# Designing an antibody against a DUF4224 protein

The target is a small DUF4224 domain-containing protein from Pseudomonadota. Its site is made of short helices and neighbouring loops, with hydrophobic side chains lying among acidic and basic ones. The binder is an antibody Fv with two chains, VH and VL.

Target sequence: MADSPYLSRDDIKALCRTPRRKGQAEFLRNNGIRHYLDAHGWPVVLWSAIESKPEPKSPPATEWKPNKAAA

Starting design: VH: EVQLVQSGAEVKKPGESLKISCKGSGYESNDYFIGWVRQMPGKGLEWMGDIYLGDSETTYSEKFKVQVTISADKSISTAYLQWSSLKASDTAMYYCAQVLSRRSRERLAILLYWGQGTLVTVSS VL: DIVMTQTPLSLSVTPGQPASISCRSSQSLDHEYYPPNLHWYLQKPGQSPQLLIWKVSFRASGVPDRFSGSGSGTDFTLKISRVEAEDVGVYYCSQSNQLPVTFGQGTKVEIK

Co-folded model of the target and the binder:
């Protein structure tokens, strides 16, 4: 469970500066950060949404783009 | 809401050991990183390293690798920074921060949320 | 190590006027797939640093839209469209494109 394709819930709380799922979703929407909601309304954020450049408007790209992280 | 609370200010003499702490609250798990940043008096910020709380995987700045030890106790959501033998040049403010970074990969290091700081004064 | 150089080191601004801070890296932060890992932090007087802008242009939670970031390659800019009294402090850019994470020297912003 240490190497997940998703941000942890604790990372999302810190990024959004709120423990509230509606506030988290609002922050992500307002900043154009791609996310999904689970069955209980909690945001799910893939690392690709943080690591990758936005795709051009064209046919849907592959679900995940590799990031060559220097950091 | 998450919080990082650091241990109190320290006044030490050269040669003494020291271990300062950074305790997380409001976290649901141990699936996050804590980083340490030094700010010498009147100076800027220096990244020292970070640790993944879940298994204590640690990354150091080469500058600090032999000067300090970064550790964690996940049972109490706490990260530590310690010196075996303090020098006067270790006088600084030390911050902990939650680091947004991906595990087991070349990592992003965005310091999302910062503790209040611990002032360490080392003088004869 | 990537050296981050900020200009100016000090900036005195009339309230309501714009401000601009430059940050230059010793090597390009561009990547084909990723936005540059270039971030801005604000340390208000007597406080801990706080994240202001991440990955060049994303505002942290609670940061007003008068703050904006831009840039690419080696040249990055933080702009404050209308400086307010609460904006005083020291601004730091930081890169996390490669380890070690490095910071600029800081830019002190004051109200005159």
């Amino acid at each position: 469970m240490a190497d997940s394709p998703y941000l942890s819930r604790d990372d999302i709380k810190a990024l959004c500066r709120t423990p509230r799922r509606k506030g988290q979703a609002e922050f992500l929407r307002n900043n154009g950060i791609r996310h999904y909601l689970d069955a209980h309304g909690w945001p799910v954020v893939l690392w690709s949404a943080i690591e990758s450049k936005p795709e051009p408007k064209s046919p849907p790209a592959t679900e995940w783009k590799p990031n060559k992280a220097a950091a | 809401e998450v919080q990082l609370v650091q241990s109190g200010a320290e006044v030490k003499k050269p040669g003494e050991s020291l271990k300062i702490s950074c305790k997380g609250s409001g976290y649901e798990s141990n699936d996050y990183f804590i980083g340490w940043v030094r700010q010498m008096p009147g100076k800027g910020l220096e990244w020292m390293g970070d640790i993944y709380l879940g298994d204590s995987e640690t990354t150091y700045s080469e500058k600090f690798k032999v000067q300090v030890t970064i550790s964690a106790d996940k049972s109490i959501s706490t990260a530590y920074l310690q010196w075996s033998s303090l020098k006067a040049s270790d006088t600084a403010m030390y911050y902990c921060a939650q680091v947004l970074s991906r595990r087991s990969r070349e990592r992003l290091a965005i310091l999302l949320y910062w503790g209040q700081g611990t002032l360490v004064t080392v003088s004869s | 190590d990537i050296v981050m150089t900020q200009t100016p080191l000090s900036l005195s601004v009339t309230p309501g006027q714009p401000a601009s801070i430059s940050c230059r890296s010793s090597q390009s932060l561009d990547h084909e797939y990723y936005p540059p890992n270039l971030h801005w932090y604000l340390q208000k007087p007597g406080q801990s640093p706080q994240l202001l802008i991440w990955k060049v242009s994303f505002r942290a939670s609670g940061v007003p839209d008068r703050f904006s970031g831009s840039g690419s390659g080696t040249d990055f800019t933080l702009k404050i469209s209308r400086v307010e009294a609460e904006d005083v402090g020291v601004y730091y850019c930081s890169q996390s494109n490669q380890l070690p994470v490095t910071f600029g020297q800081g830019t002190k912003v004051e109200i005159k």

All structures here, and all verdicts on whether binding rises, falls or holds, are computed rather than measured. Numbering runs sequentially along each chain. Antibody residues carry a VH or VL label, and unlabelled residues belong to the target. Each round mutates the best design so far, called the reference, and is compared with it.

## CDR-L3, CDR-L1 and CDR-H2

Round 1 tries VL Q98R in CDR-L3, and predicted binding is about the same, so the starting design remains the reference. Neither glutamine nor arginine holds a lasting contact with the target, which probably leaves the added charge with little to act on.

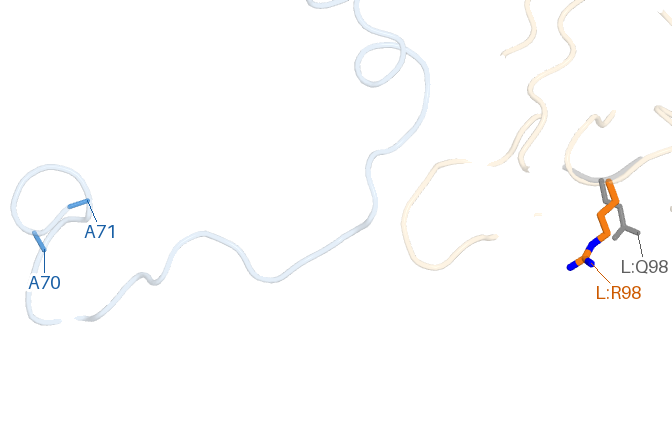
VL Q98R is shown with target A70 and A71, with the old side chain in gray, the new one in orange and target residues in blue. Each close-up shows one of several predicted models, with close polar atoms joined by dashes; the discussion ignores those that don't recur across predictions.

Round 2 combines VH Y52V in CDR-H2 with VL E32D and VL Y33T in CDR-L1. The variant is a comparable predicted binder and is not kept. VH position 52 gives up a faint contact with A2, while VL D32 begins to graze E51. VL T33 rests against E51, where the tyrosine only brushed S52 and K53. Meanwhile VL Y34 loses its packing against E51, as does VH D31 against S8, so small gains and losses may cancel.

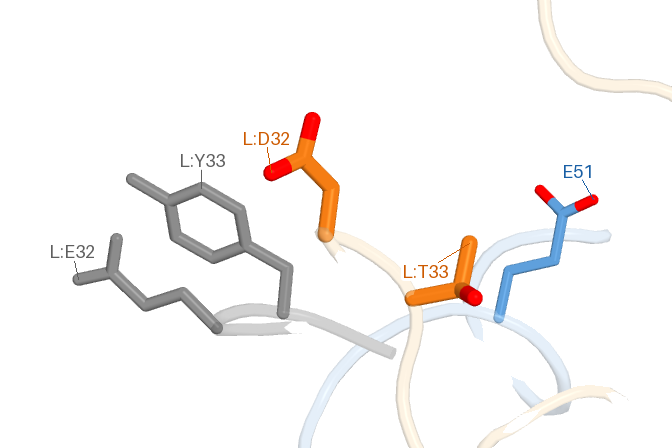
VL Y33T and VL E32D are shown with target E51, with the old binder laid onto the new pose.

## CDR-H3 and its surroundings

Round 3 makes VH L100I and VH R103W in CDR-H3, plus VL L99M in CDR-L3. This is a far poorer predicted binder, and it is dropped. In the reference, VH L100 nestles against L7, D11 and W47, whereas VH R103 only skims the target's N-terminus and VL L99 has no stable contact. The variant cannot be placed reliably on the target. Isoleucine branches closer to the backbone than leucine and may fit badly here, but the bulky new tryptophan or the methionine could also be responsible.

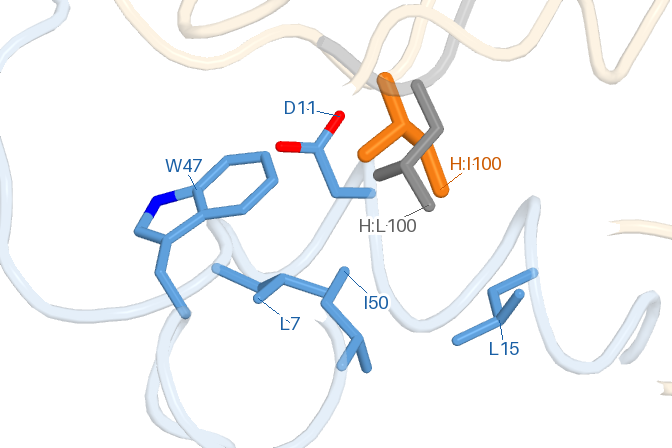
VH L100I is shown with target L7, D11, L15, W47 and I50.

Round 4 brings VH D31E in CDR-H1 together with VH S101Y and VH R102Q in CDR-H3. The result is predicted to bind more weakly, so the reference stands. Beforehand, VH D31 makes a backbone hydrogen bond to S8, VH S101 grazes W47, and VH R102 lies against W47 while forming a salt bridge with E51. Glutamine has no charge to sustain that bridge. This is a plausible cost, although the variant's binding mode is uncertain and the mutations cannot be separated.

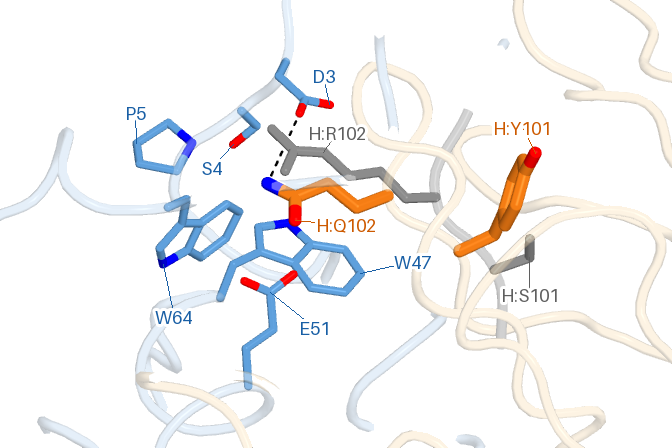
VH R102Q and VH S101Y are shown with target residues including D3, W47 and E51.

Round 5 tests VH L112D alone, near the end of CDR-H3. It is expected to be a much weaker binder and is set aside. The leucine covers A14 and L15, and its backbone hydrogen-bonds to R17. With aspartate, no dependable model of the complex emerges. The likely reason is that a carboxylate must shed its water to sit on this nonpolar patch and gets little in return.

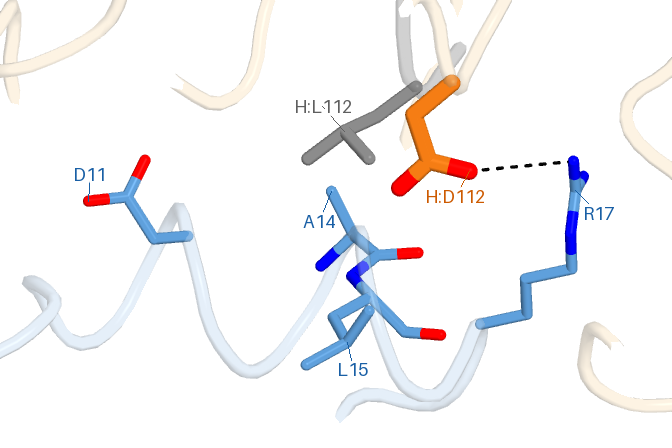
VH L112D is shown with target D11, A14, L15 and R17.

## CDR-H1 and the CDR-L2 region

In round 6, VH S29G in CDR-H1 gives a better predicted binder, which becomes the reference. Serine hydrogen-bonds to D10 through both its backbone and its side chain, and glycine keeps only the backbone bond. The contacts therefore do not explain the gain. Glycine's wider range of backbone angles may let the loop settle more comfortably.

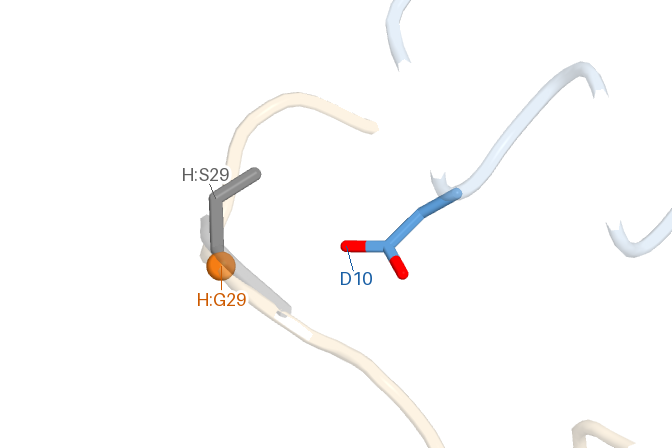
VH S29G is shown with target D10.

Round 7 puts VL S61K into CDR-L2. The variant is predicted to bind more weakly and is not retained. Both residues sit against C16, R17 and F27 and make a backbone hydrogen bond to R17, but only serine also bonds to the backbone of C16. The backbone bond from VL L51 to R17 disappears too. A short hydroxyl side chain seems to have the right reach here, while lysine's amine may lie too far out.

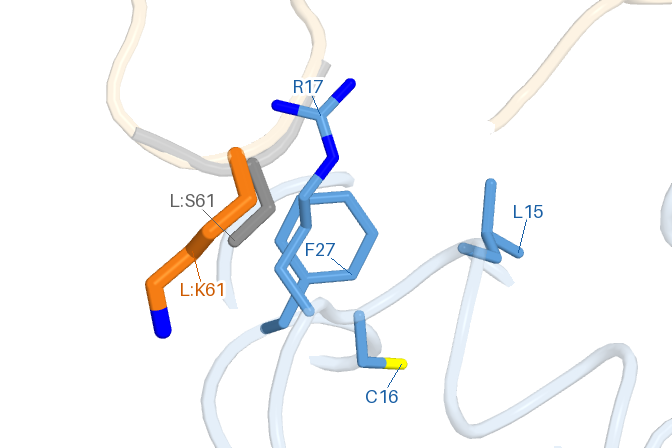
VL S61K is shown with target L15, C16, R17 and F27.

Round 8 makes VL R59N in the same loop, with no clear change in predicted binding and no change of reference. Arginine and asparagine both just brush F27 and N31, suggesting that arginine's length and charge add little here.

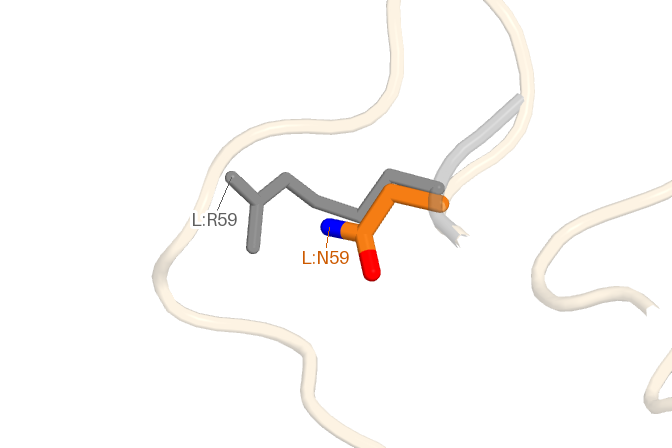
VL R59N is shown with no target residue close enough to be drawn.

With VL W54M, in the framework beside CDR-L2, round 9 yields a poorer predicted binder, so the tryptophan stays. Its broad ring spans L15, I33 and I50, whereas methionine packs only against L15. VL K55 picks up a contact with E51, apparently too little to compensate. Since both side chains are hydrophobic, the difference probably lies in how much surface they cover.

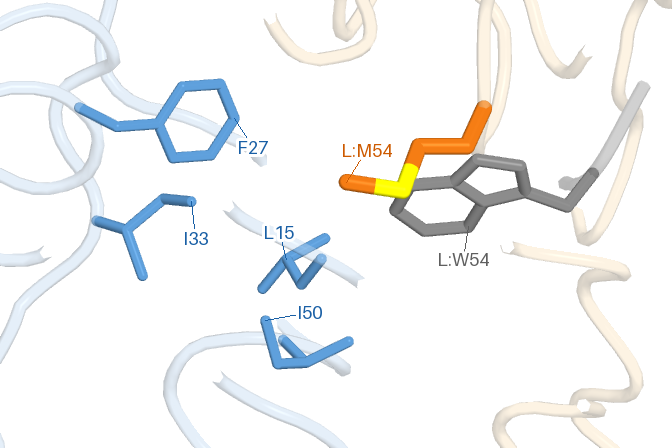
VL W54M is shown with target L15, F27, I33 and I50.

## Where CDR-H1 meets CDR-H3

Round 10 joins VH Y27W and VH E28D in CDR-H1 with VH L108T in CDR-H3. The combination is expected to be a far weaker binder and is discarded. In the reference, VH Y27 leans on D10. VH E28 lies along R9 and K13, with a salt bridge to K13 and a backbone bond to D10, while VH L108 lightly touches W47 and I50. The variant has no trustworthy pose. A larger ring beside a shorter acid could upset the fit of CDR-H1, but no single mutation can be blamed.

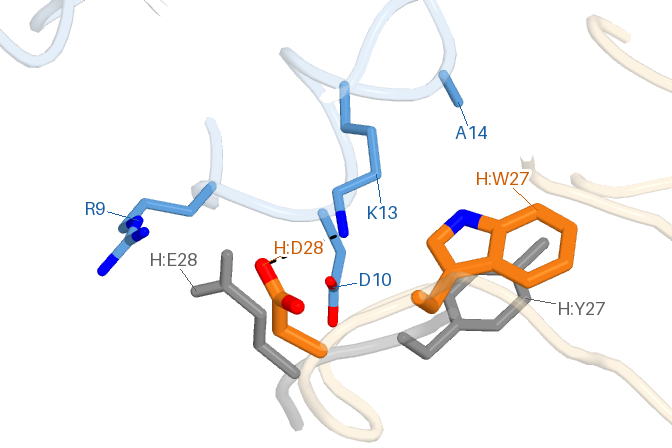
VH E28D and VH Y27W are shown with target R9, D10, K13 and A14.

Round 11 introduces VH E28N, VL S61L and, at the base of CDR-H3, VH Q98K. This design is predicted to bind much more weakly and is also dropped. Its placement is uncertain, so the clues come from the reference, where VH Q98 hydrogen-bonds to D11 and to the backbone of D10. Lysine may not reproduce that geometry. In addition, asparagine cannot form the salt bridge with K13, and leucine has no hydroxyl to offer C16.

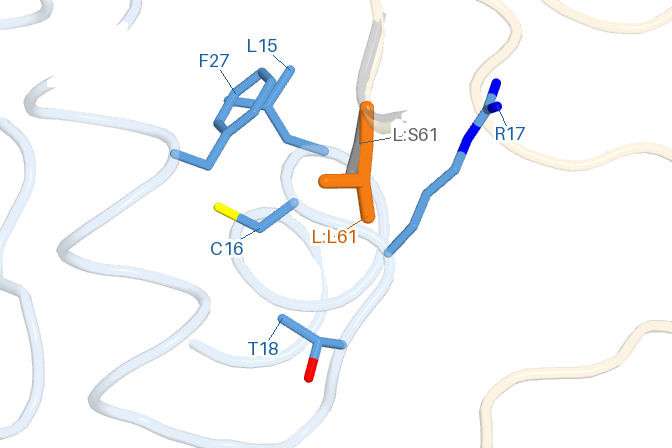
VL S61L is shown with target residues including C16, R17 and F27, with the variant laid onto the earlier design's pose.

Round 12 makes VH S101R in CDR-H3. The variant is expected to be a stronger binder and takes over as the reference, carrying VH S29G with it. Like serine, the arginine only grazes W47, so direct contacts do not account for the result. Extra positive charge may suit a loop that faces acidic residues such as D3 and E51.

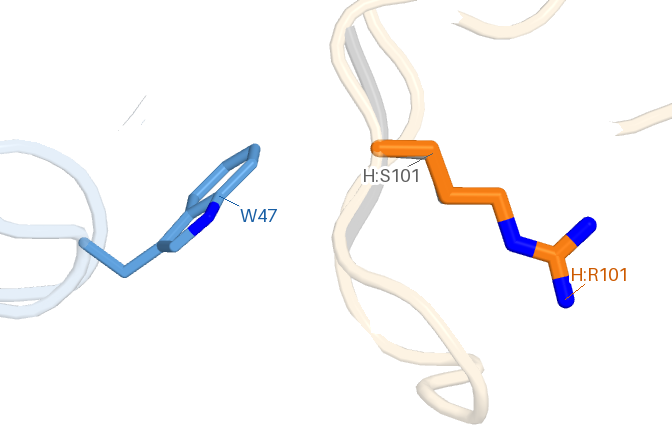
VH S101R is shown with target W47.

Round 13 combines VH G29E and VH Y32N in CDR-H1 with VH Q98F, giving a poorer predicted binder that is not kept. VH E29 retains the backbone bond to D10 but brings a negative charge close to that aspartate. VH Y32 packs against D10, whereas its replacement merely brushes D11. VH F98 rests on D10, D11 and A14 without glutamine's hydrogen bonds. Elsewhere, VH L108 and VH Y113 gain packing, while VL K55 loses its bond to the I50 backbone and VL S61 its packing on C16. Charge repulsion and lost hydrogen bonds may together outweigh the new contacts.

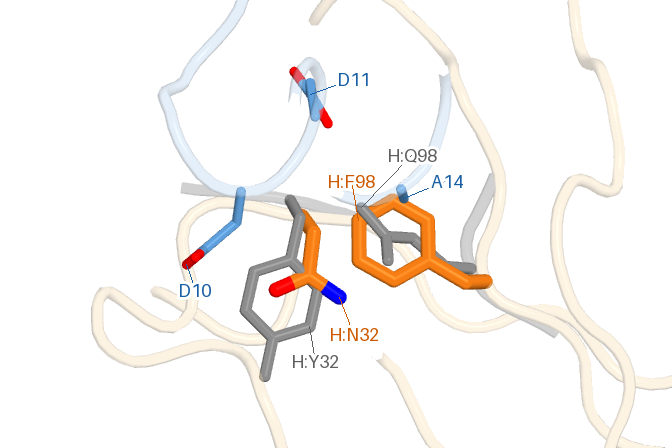
VH Q98F and VH Y32N are shown with target D10, D11 and A14.

Round 14 tries VH E28D with two CDR-H3 mutations, VH Q98R and VH R105S. The variant is predicted to bind more weakly, and the reference holds. VH R98 looks attractive, since it keeps the bond to the D10 backbone, forms a salt bridge with D11 and touches A14. However, VH D28 keeps the K13 salt bridge without glutamate's packing along R9 and K13. VH position 105 loses its salt bridge with D3, although VH S104 gains a hydrogen bond there. VH V2, VH Y32 and VH L100 also lose packing. The new salt bridge apparently cannot make up for a looser fit around it.

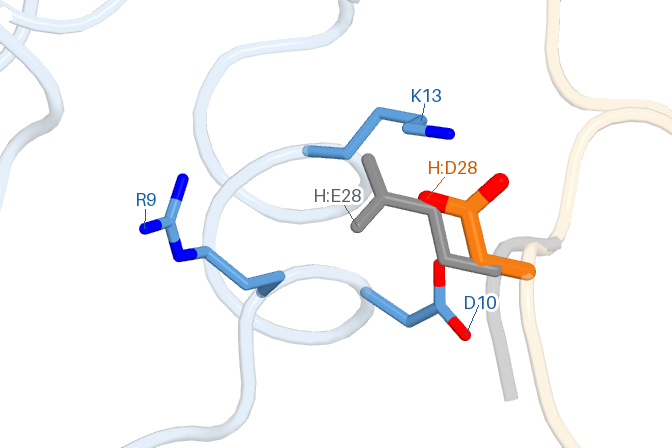
VH E28D is shown with target R9, D10 and K13.

## The rim and centre of the site

In round 15, VL F58H in CDR-L2 leaves predicted binding essentially level and is not adopted. Phenylalanine lies against N31 and P54, while histidine only just reaches N31. VL H31 gains a backbone bond to K53, so either the ring's packing matters little or the new bond offsets its loss.

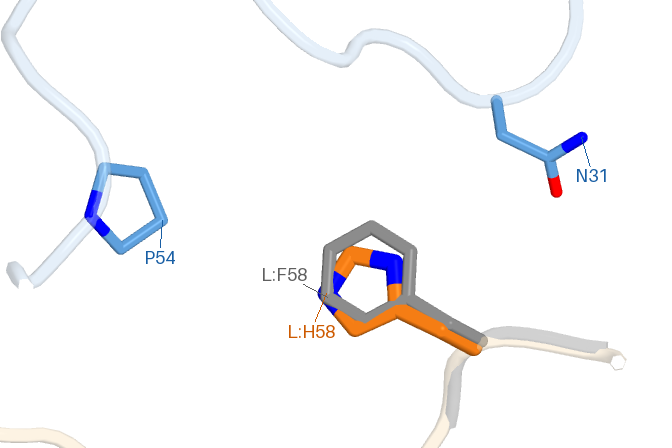
VL F58H is shown with target N31 and P54.

Round 16 tests VH L112F in CDR-H3. It is a far poorer predicted binder, so leucine remains. Phenylalanine still covers A14 and L15 and keeps the backbone bond to R17, but VH V2 loses contact with A14 and VH Q98 loses its hydrogen bond to D11. The larger ring may push neighbouring parts of the interface apart. Taken with round 5, this suggests that size and shape matter here as well as hydrophobicity.

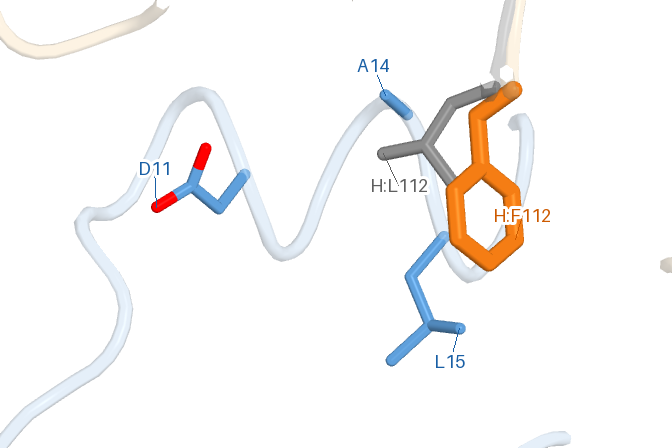
VH L112F is shown with target D11, A14 and L15.

Round 17 makes VH G26D in CDR-H1, VL P35S in CDR-L1 and VL F58L in CDR-L2. The variant is predicted to bind more tightly and becomes the reference. VH D26 preserves glycine's backbone bond to K13, and VL L58 only brushes N31. VL S35 gives up proline's packing on S52, keeps it on K53 and adds a backbone-to-backbone hydrogen bond with E51, plausibly because serine has the amide hydrogen that proline lacks.

The surroundings shift as well. VH R105 moves its salt bridge from D3 to E51, VH E1 meets R17, VH L108 settles against W47, and VL K55 loses its bond to the I50 backbone. The credit belongs to the three mutations as a set.

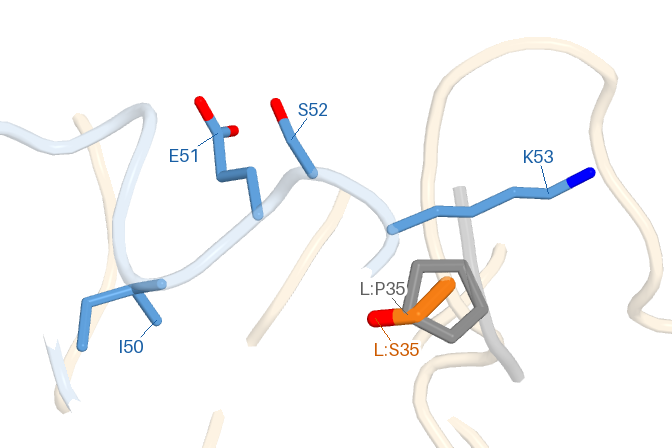
VL P35S is shown with target I50, E51, S52 and K53.

## The interface as a whole

The best design in the series is that of round 17, a far better predicted binder than the start, with a confidently modelled interface. It carries VH G26D, VH S29G, VH S101R, VL P35S and VL F58L.

Final design: VH: EVQLVQSGAEVKKPGESLKISCKGSDYEGNDYFIGWVRQMPGKGLEWMGDIYLGDSETTYSEKFKVQVTISADKSISTAYLQWSSLKASDTAMYYCAQVLRRRSRERLAILLYWGQGTLVTVSS VL: DIVMTQTPLSLSVTPGQPASISCRSSQSLDHEYYSPNLHWYLQKPGQSPQLLIWKVSLRASGVPDRFSGSGSGTDFTLKISRVEAEDVGVYYCSQSNQLPVTFGQGTKVEIK

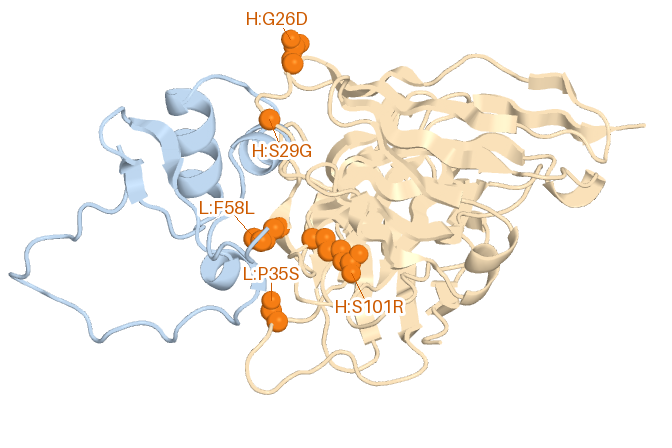
The final complex is shown with the target in pale blue, the binder in pale orange and side chains that differ from the start as orange spheres.

Against this target, the predictions favor well-fitted hydrophobic side chains around L15. That means leucine at VH 112, over A14 and L15, and tryptophan at VL 54, across L15, F27, I33 and I50. Beside them, they favor a small hydrogen-bonding residue, serine, at VL 61. Single mutations support all of these choices, as well as glycine at VH 29 and arginine at VH 101, although the reasons for the last two are less clear.

Evidence from combined mutations is less direct. It favors keeping a long acidic side chain at VH 28 for R9 and K13, glutamine at VH 98 for D10 and D11, leucine at VH 100 against L7 and W47, and arginine at VH 102 beside W47 and E51. VH D26, VL S35 and VL L58 are favored as a group, while VL positions 58, 59 and 98 tolerate the substitutions tried.

The predictions argue most strongly against an acid or a bulky ring at VH 112. They also disfavor a slimmer side chain at VL 54, a larger one at VL 61 and, more tentatively, an added negative charge at VH 29, next to the target's D10.